Q: What is the target, and where does the binder sit?

A: It is a dynein light chain from Bryopsida, a class of mosses. The binder, a nanobody, covers a helix and the loop leading into it, along with part of the N-terminal stretch. The structures and rankings here all come from computation, and no affinity is measured.

Q: These are the sequences, numbered sequentially rather than by an antibody scheme.

Target: MLDPSPSLLSRRAKLKEPSKAAEEQTLIGETDMPHLMQSHALRVASEALDSHNVTDCKEIACYIKKQFDKTYGAGWQCVTGVGFGSYITHSSGSFIHFCIGRLAVMLFKAAT

Starting nanobody: QVQLQESGGGLVQAGGSLRLSCAAAGRISSILDMGWFRQAPGKEREFVGTMDWDGSSTYYADSVKGRFIISRDNAKNTVYLQMNSLKPEDTAVYYCAALDYLDNPFYFEEYWGQGTQVTVSS

Here is the predicted structure of the unmutated complex.
């Protein structure tokens, strides 16, 4: 079910930050995503943190990946954690690395 | 507060083309990043494509990549969707969406148009 009004990128986005820590420490790092998709990634990650403990990295990554698959089509990959190195190849416009508090999130669509 | 008005929908045969427009009007307090979505009857709304206001970054759904082209005219606050090589599965109501960023990525206003019907006959 698609929400035609506020659900993709909500005007109630001020309500999408139920955690003040997320707002205080959100840092967008490297990205080539359009801004609409960056905002969506941050919202989806915040939703994952509302429904999971921050230590549930696999569950958080799964949630984020599935939401992006649903919205933008299959093939999204997500990695979450506190400290990791990575070197990946991604399709154009599909990469973002950001932090919410202590949690780092990398989200991308692999190159085919 | 921003109002979005889509236009340009209609009936077209497979293989044909249509150009949709989405004009933004009203009080635009900052830069608008705009995107296109579509919804076929009985299906979830799906993403079509988006372009940053300055054209610097774009992304298209795989199902339309290479066939659909987003462009914009910032003097008119209008975004366009050129749809080429249309297929029956492109039949849907096409919606324009816009984000008006105010001061951070967690605080923005989201606007949607009413939609315009595109019907592709075989």
């Amino acid at each position: 079910m698609l929400d035609p009004s506020p659900s993709l990128l909500s005007r109630r986005a001020k309500l999408k930050e139920p955690s003040k820590a997320a707002e205080e420490q959100t840092l967008i790092g490297e990205t080539d995503m359009p801004h609409l998709m960056q905002s969506h990634a941050l919202r989806v990650a915040s939703e994952a943190l509302d429904s999971h403990n921050v230590t549930d990295c696999k569950e958080i990554a799964c949630y984020i990946k599935k939401q992006f698959d649903k919205t933008y089509g299959a093939g999204w990959q997500c990695v979450t954690g506190v400290g990791f190195g990575s070197y990946i190849t991604h399709s154009s416009g599909s990469f973002i690395h950001f932090c919410i508090g202590r949690l780092a999130v990398m989200l991308f669509k692999a190159a085919t | 507060q921003v109002q979005l008005q889509e236009s340009g929908g209609g009936l077209v045969q497979a293989g044909g083309s249509l150009r949709l427009s989405c004009a933004a009007a009203g009080r635009i307090s900052s830069i608008l990043d705009m995107g296109w979505f579509r919804q076929a009857p009985g299906k979830e709304r799906e993403f079509v494509g988006t372009m940053d206001w300055d054209g610097s970054s774009t992304y298209y759904a795989d199902s339309v990549k290479g066939r659909f082209i987003i462009s914009r005219d910032n003097a008119k606050n209008t975004v366009y969707l050129q749809m080429n090589s249309l297929k029956p599965e492109d039949t849907a109501v096409y919606y324009c969406a816009a984000l008006d960023y105010l001061d951070n990525p967690f605080y923005f206003e989201e606007y949607w148009g009413q939609g315009t019907q595109v019907t592709v006959s075989s």

The first candidate has G35->E, D52->P and F106->P. What do the original residues touch?

A: G35 in CDR1 grazes target L36, D52 in CDR2 hydrogen-bonds to target H35, and F106 in CDR3 rests on target T26 and L42. The predicted effect is strongly negative, with no reliable pose. Proline cannot replace aspartate's hydrogen bonding, which may contribute.

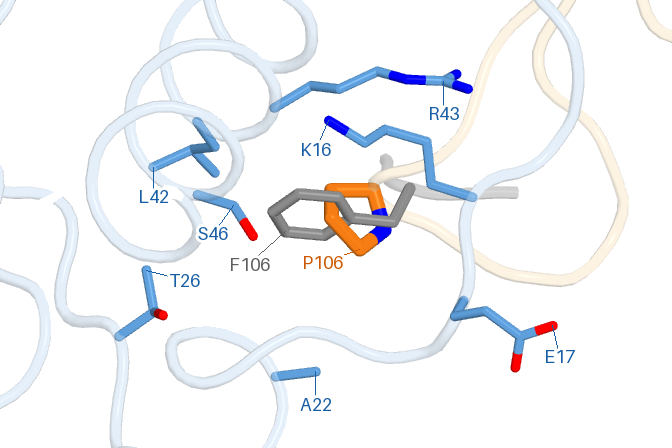
F106->P near target T26, L42 and R43, with the old side chain gray, the new one orange and target residues blue. The close-ups each come from a single predicted structure, whose polar contacts are dashed; a bond that most other predictions lack is treated as absent in the text.

Q: What about T50->I, F106->H and F108->L?

A: T50 in CDR2 lies against target P34 and M37, F106 against T26 and L42, and F108 against A13. Predicted binding is much weaker. I50 adds target L36 and L108 meets L15, but H106 leaves its patch, perhaps costing a useful hydrophobic contact.

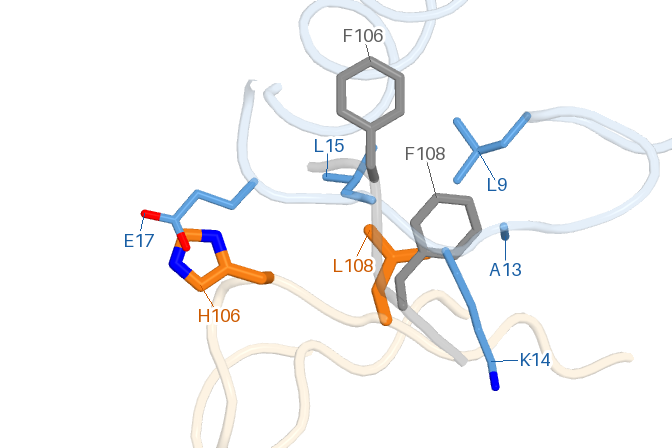
F106->H and F108->L near target A13, K14 and L15.

Q: And D52->M, Y59->V and L99->K?

A: D52 bonds to target H35, Y59 in CDR2 spans target P34, M37, W76, G93 and S94, and L99 in CDR3 touches target L9 and L36. This ranks far lower, without a dependable pose. Valine probably cannot cover tyrosine's patch, and lysine brings charge among leucines.

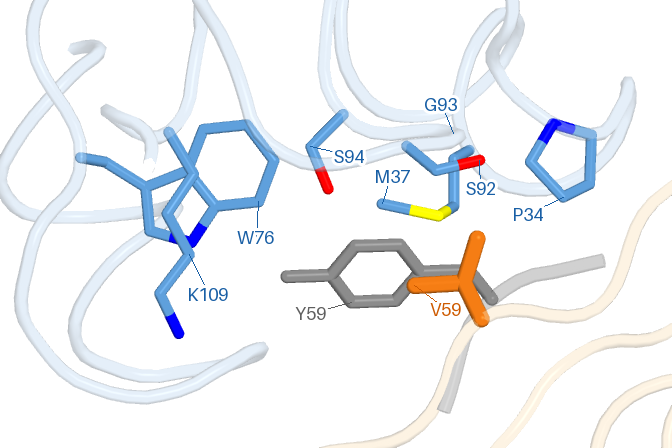
Y59->V near target P34, M37 and W76.

Q: How do D33->Q, G35->D, L99->P and F108->W fare?

A: D33 in CDR1 hydrogen-bonds to target H35, G35 and L99 adjoin target L36, and F108 meets A13. The set is predicted to be very damaging. No convincing complex emerges, so the cause is unresolved.

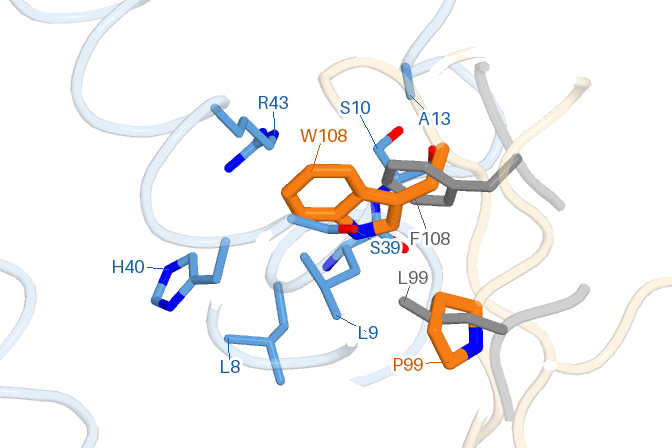
F108->W and L99->P near target L8, L9 and A13.

Q: Take D52->E, T58->N, P105->I and F106->W.

A: D52 holds target H35, T58 skims P34 and G93, and P105 and F106 share target L42. These mutations are predicted to impair binding. E52 keeps its bonds and both new CDR3 residues touch more of the target, while binder Y101 loses H35. More contact does not guarantee a better fit.

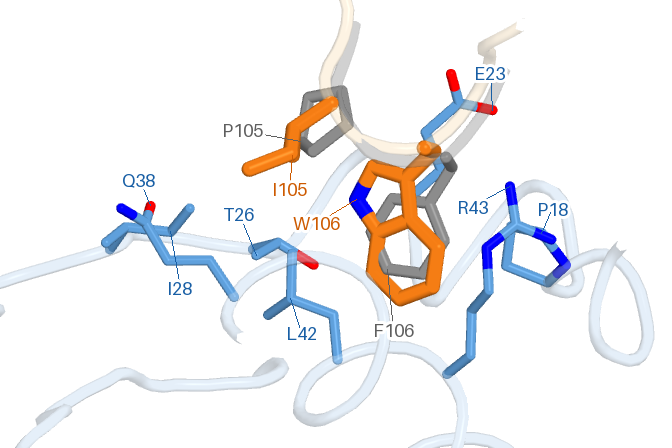
F106->W and P105->I near target T26, I28, L42 and R43.

Q: What of L99->I, Y101->W, F106->L and Y107->W?

A: Within CDR3, L99 touches target L9 and L36, Y101 bonds to H35 and S39, F106 covers T26 and L42, and Y107 brushes K16. They are predicted to be tolerated, with no real gain. The pose moves and W101 lacks tyrosine's hydrogen bonds, but a new salt bridge from binder E110 to target R43 may compensate.

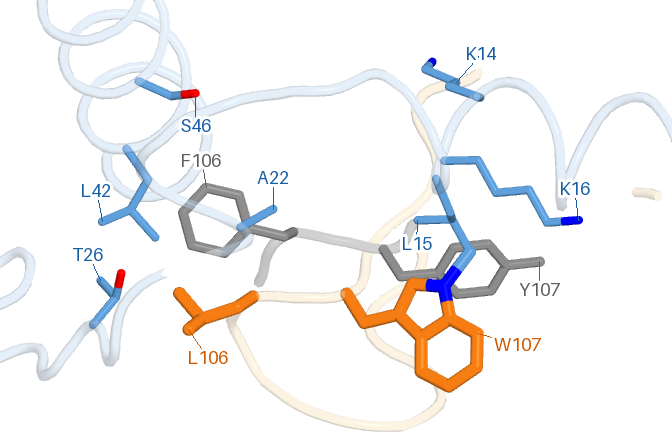
F106->L and Y107->W near target K16, T26 and L42.

Q: And I28->T, E109->D and E110->L?

A: I28 in CDR1 and E109 in CDR3 have no lasting contacts, while E110 bonds to the backbone of target L9. The combination is predicted to be advantageous and becomes the running best. T28 stays unengaged, D109 reaches target R12, and L110 lightly meets L9, R12 and L36. Framework W112 also gains target L9, so better packing along the N-terminal stretch may be responsible.

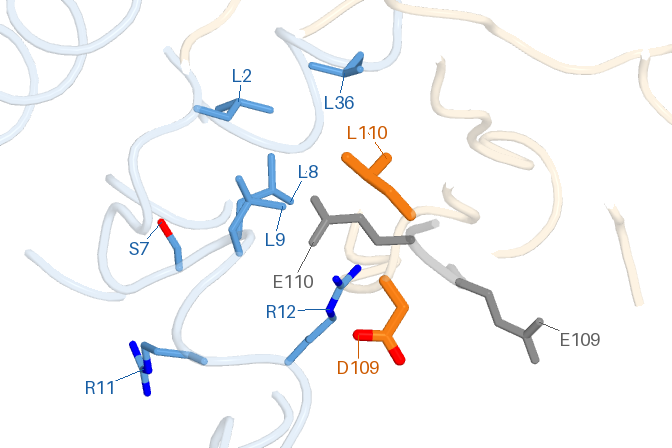
E110->L and E109->D near target L9, R12 and L36.

Q: On that background, what about D33->I, S57->E, Y59->I and P105->H?

A: D33 bonds to target H35, S57 in CDR2 to the backbone of target D32, and P105 to S39, while Y59 covers the patch around M37. Predicted binding is far weaker, and the placement is uncertain. Losing the tyrosine ring or putting an acid beside target D32 could each hurt.

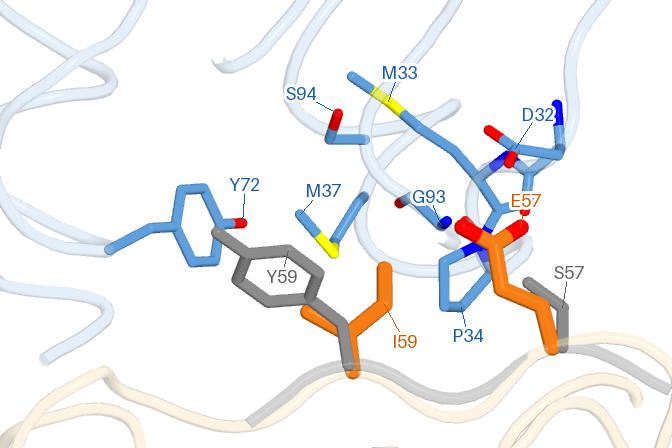
Y59->I and S57->E near target D32, P34 and M37.

Q: Consider D52->N, Y101->S, N104->S and L110->E.

A: D52 bonds to the backbone of target H35, Y101 to Q38 and N104 to E23, while L110 grazes L9. The candidate ranks level with the running best, which stays. N52 bonds to both the backbone and side chain of target H35, and the two serines disengage. Apparently Y101's contacts and the charge at 52 are dispensable here.

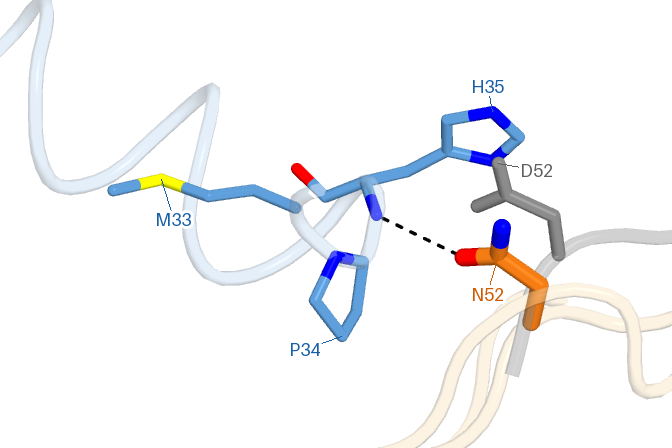
D52->N near target M33, P34 and H35.

Q: How about D33->E, T50->N, Y101->A and F108->I?

A: D33 and Y101 meet target H35, T50 sits on P34 and M37, and F108 now touches L15 and R43. The predicted effect is sharply negative, with no trustworthy pose. Since a small residue at 101 was just tolerated, the other three are likelier causes.

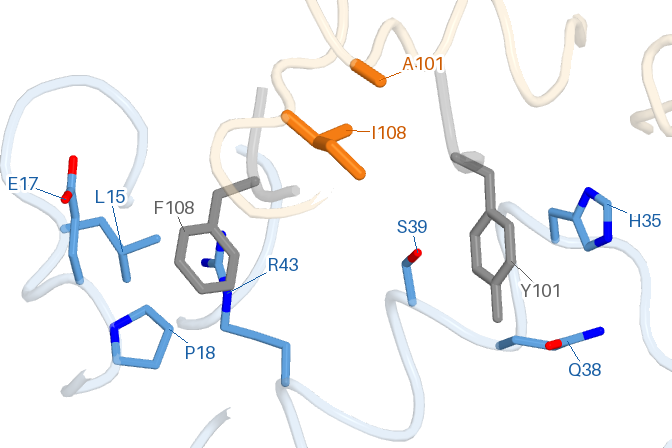
F108->I and Y101->A near target L15, H35 and R43.

Q: And D33->M, T50->G, D52->Y and L99->V?

A: All four originals contact the target's P34 to M37 segment. This is predicted to impair binding severely, and no pose is reliable. Replacing both short acids beside target H35 with bulkier groups may spoil the fit.

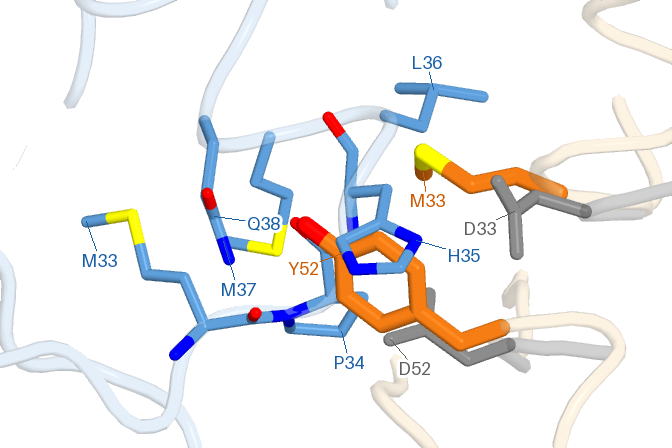
D52->Y and D33->M near target P34, H35 and L36.

Q: What happens with D33->R, S57->R and Y101->L?

A: D33 and Y101 flank target H35, and S57 bonds to target D32. The candidate ranks much lower, lacking a settled pose. Arginine could in principle pair with target D32, but at binder position 33 it may be too long.

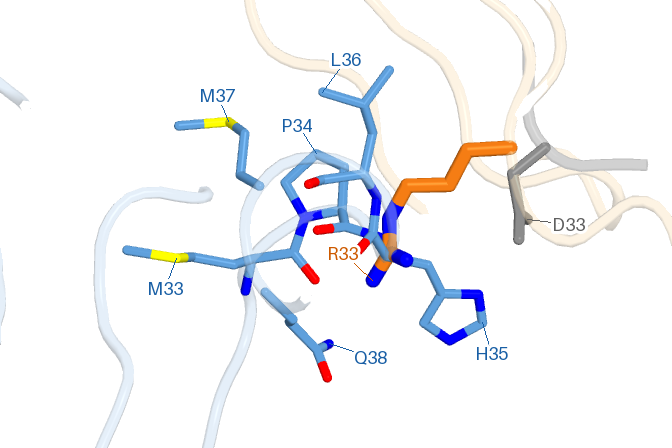
D33->R near target P34, H35 and L36.

Q: Now take S57->N, F106->L, Y107->D and F108->Y.

A: S57 touches target D32 and P34, F106 meets E23, T26 and L42, Y107 is free, and F108 lies on L15 and R43. The set is predicted to improve binding and is carried forward as the running best. N57 lines target D32 through P34, L106 packs against L42 and R43, and D107 remains free. Y108 hydrogen-bonds to target R43 and the L8 backbone, plausibly tying the helix to the N-terminal stretch. Binder D33 now bonds to the backbone of target H35 and L36.

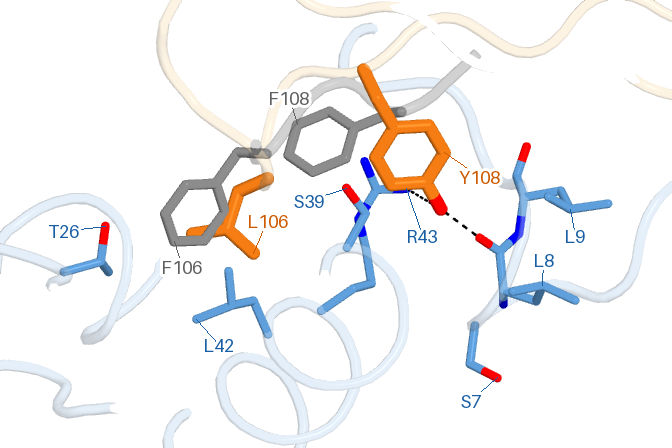
F108->Y and F106->L near target L8, S39, L42 and R43.

Q: From there, what about T50->L, D52->N, N57->F and Y101->Q?

A: T50, D52 and N57 surround target P34, and D52 and Y101 touch H35. Predicted binding is much weaker. The nanobody shifts, N52 loses target H35, and binder Y59 loses P34 and W76. Asparagine at 52 was tolerated earlier, so crowding by L50 or F57 seems more likely.

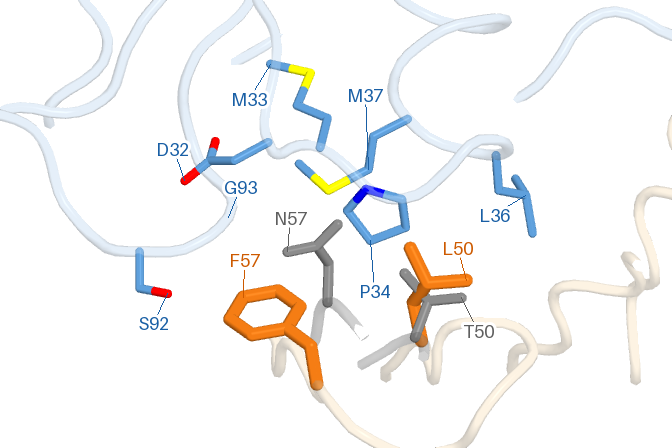
N57->F and T50->L near target P34, M37 and G93.

Q: And D52->T, N57->E and P105->I?

A: D52 bonds to target H35, N57 lines D32 through P34, and P105 touches I28, S39 and L42. These are predicted to be highly damaging. In an altered pose, T52 lacks the H35 bonds, E57 only skims target D32, and I105 trades target I28 for R11. Lost bonds and charge repulsion are plausible causes.

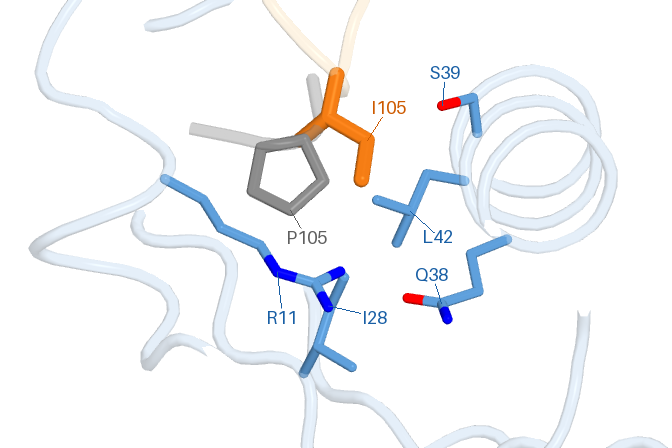
P105->I near target R11, I28 and L42.

Q: What of D33->S, N104->S, D109->E and L110->E?

A: D33 bonds to the backbone of target H35 and L36, N104 is free, D109 pairs with target R11, and L110 brushes L9 and L36. The candidate ranks lower. S33 keeps only the L36 bond and E109 loses the salt bridge, which may outweigh E110's new bond to target S7.

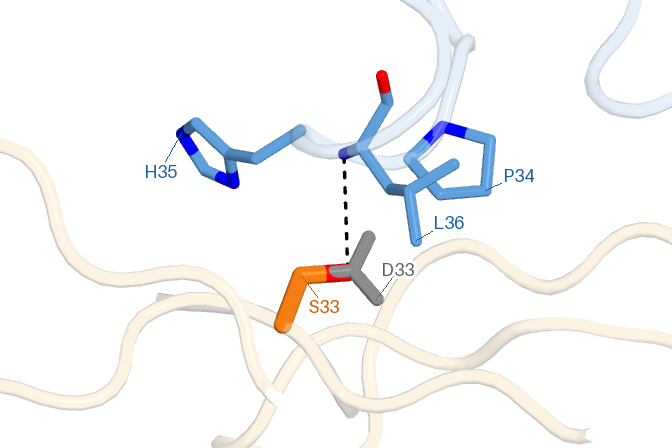
D33->S near target P34, H35 and L36.

Q: How do T50->A, L106->F and Y108->F fare?

A: T50 contacts target P34 and M37, L106 meets L42 and R43, and Y108 bonds to L8 and R43. The predicted effect is strongly negative. F106 touches more residues, but A50 loses target M37 and F108 loses both hydrogen bonds. That suggests the tyrosine hydroxyl matters, though it is not tested alone.

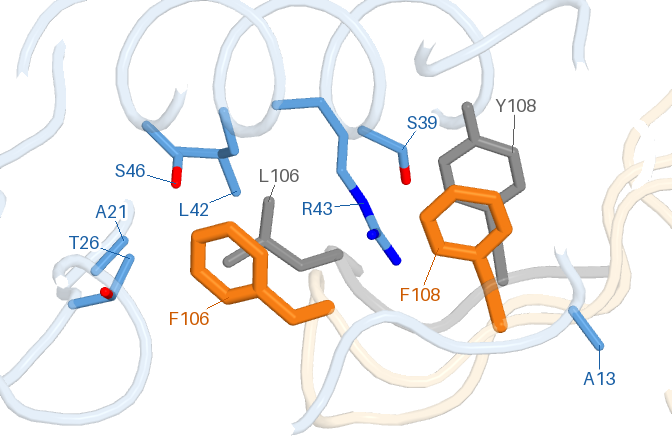
L106->F and Y108->F near target L8, L42 and R43.

Q: Which design is best overall?

A: The one combining I28->T, S57->N, F106->L, Y107->D, F108->Y, E109->D and E110->L. It ranks far higher than the start, with a confidently predicted interface.

Final nanobody: QVQLQESGGGLVQAGGSLRLSCAAAGRTSSILDMGWFRQAPGKEREFVGTMDWDGSNTYYADSVKGRFIISRDNAKNTVYLQMNSLKPEDTAVYYCAALDYLDNPLDYDLYWGQGTQVTVSS

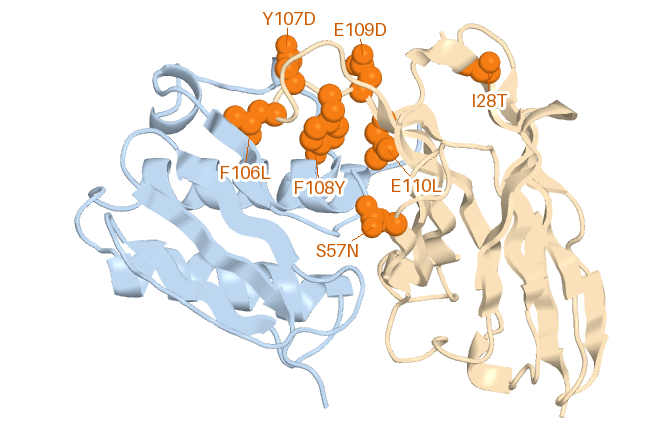
The final complex, with the target pale blue, the binder pale orange and side chains that differ from the start as orange spheres.

Q: What does this target want from a binder?

A: Mutations come in groups, so each preference is an inference. Around target P34 to M37, the predictions favor aspartate at binder position 33, threonine at 50, a short hydrogen-bonding residue such as aspartate at 52, and the broad tyrosine ring at 59. Along the helix, they favor proline at 105 and a hydrophobic residue such as leucine at 106 against target L42. They also favor tyrosine at 108, bridging target R43 and L8, and aspartate at 109, near target R11. Binder positions 101, 104 and 107 look more forgiving.

The predictions argue against bulky replacements at 33, resizing 50, shrinking 59, and placing acids at 35 or 57. Enlarging a side chain merely to touch more of the target brings no predicted benefit here.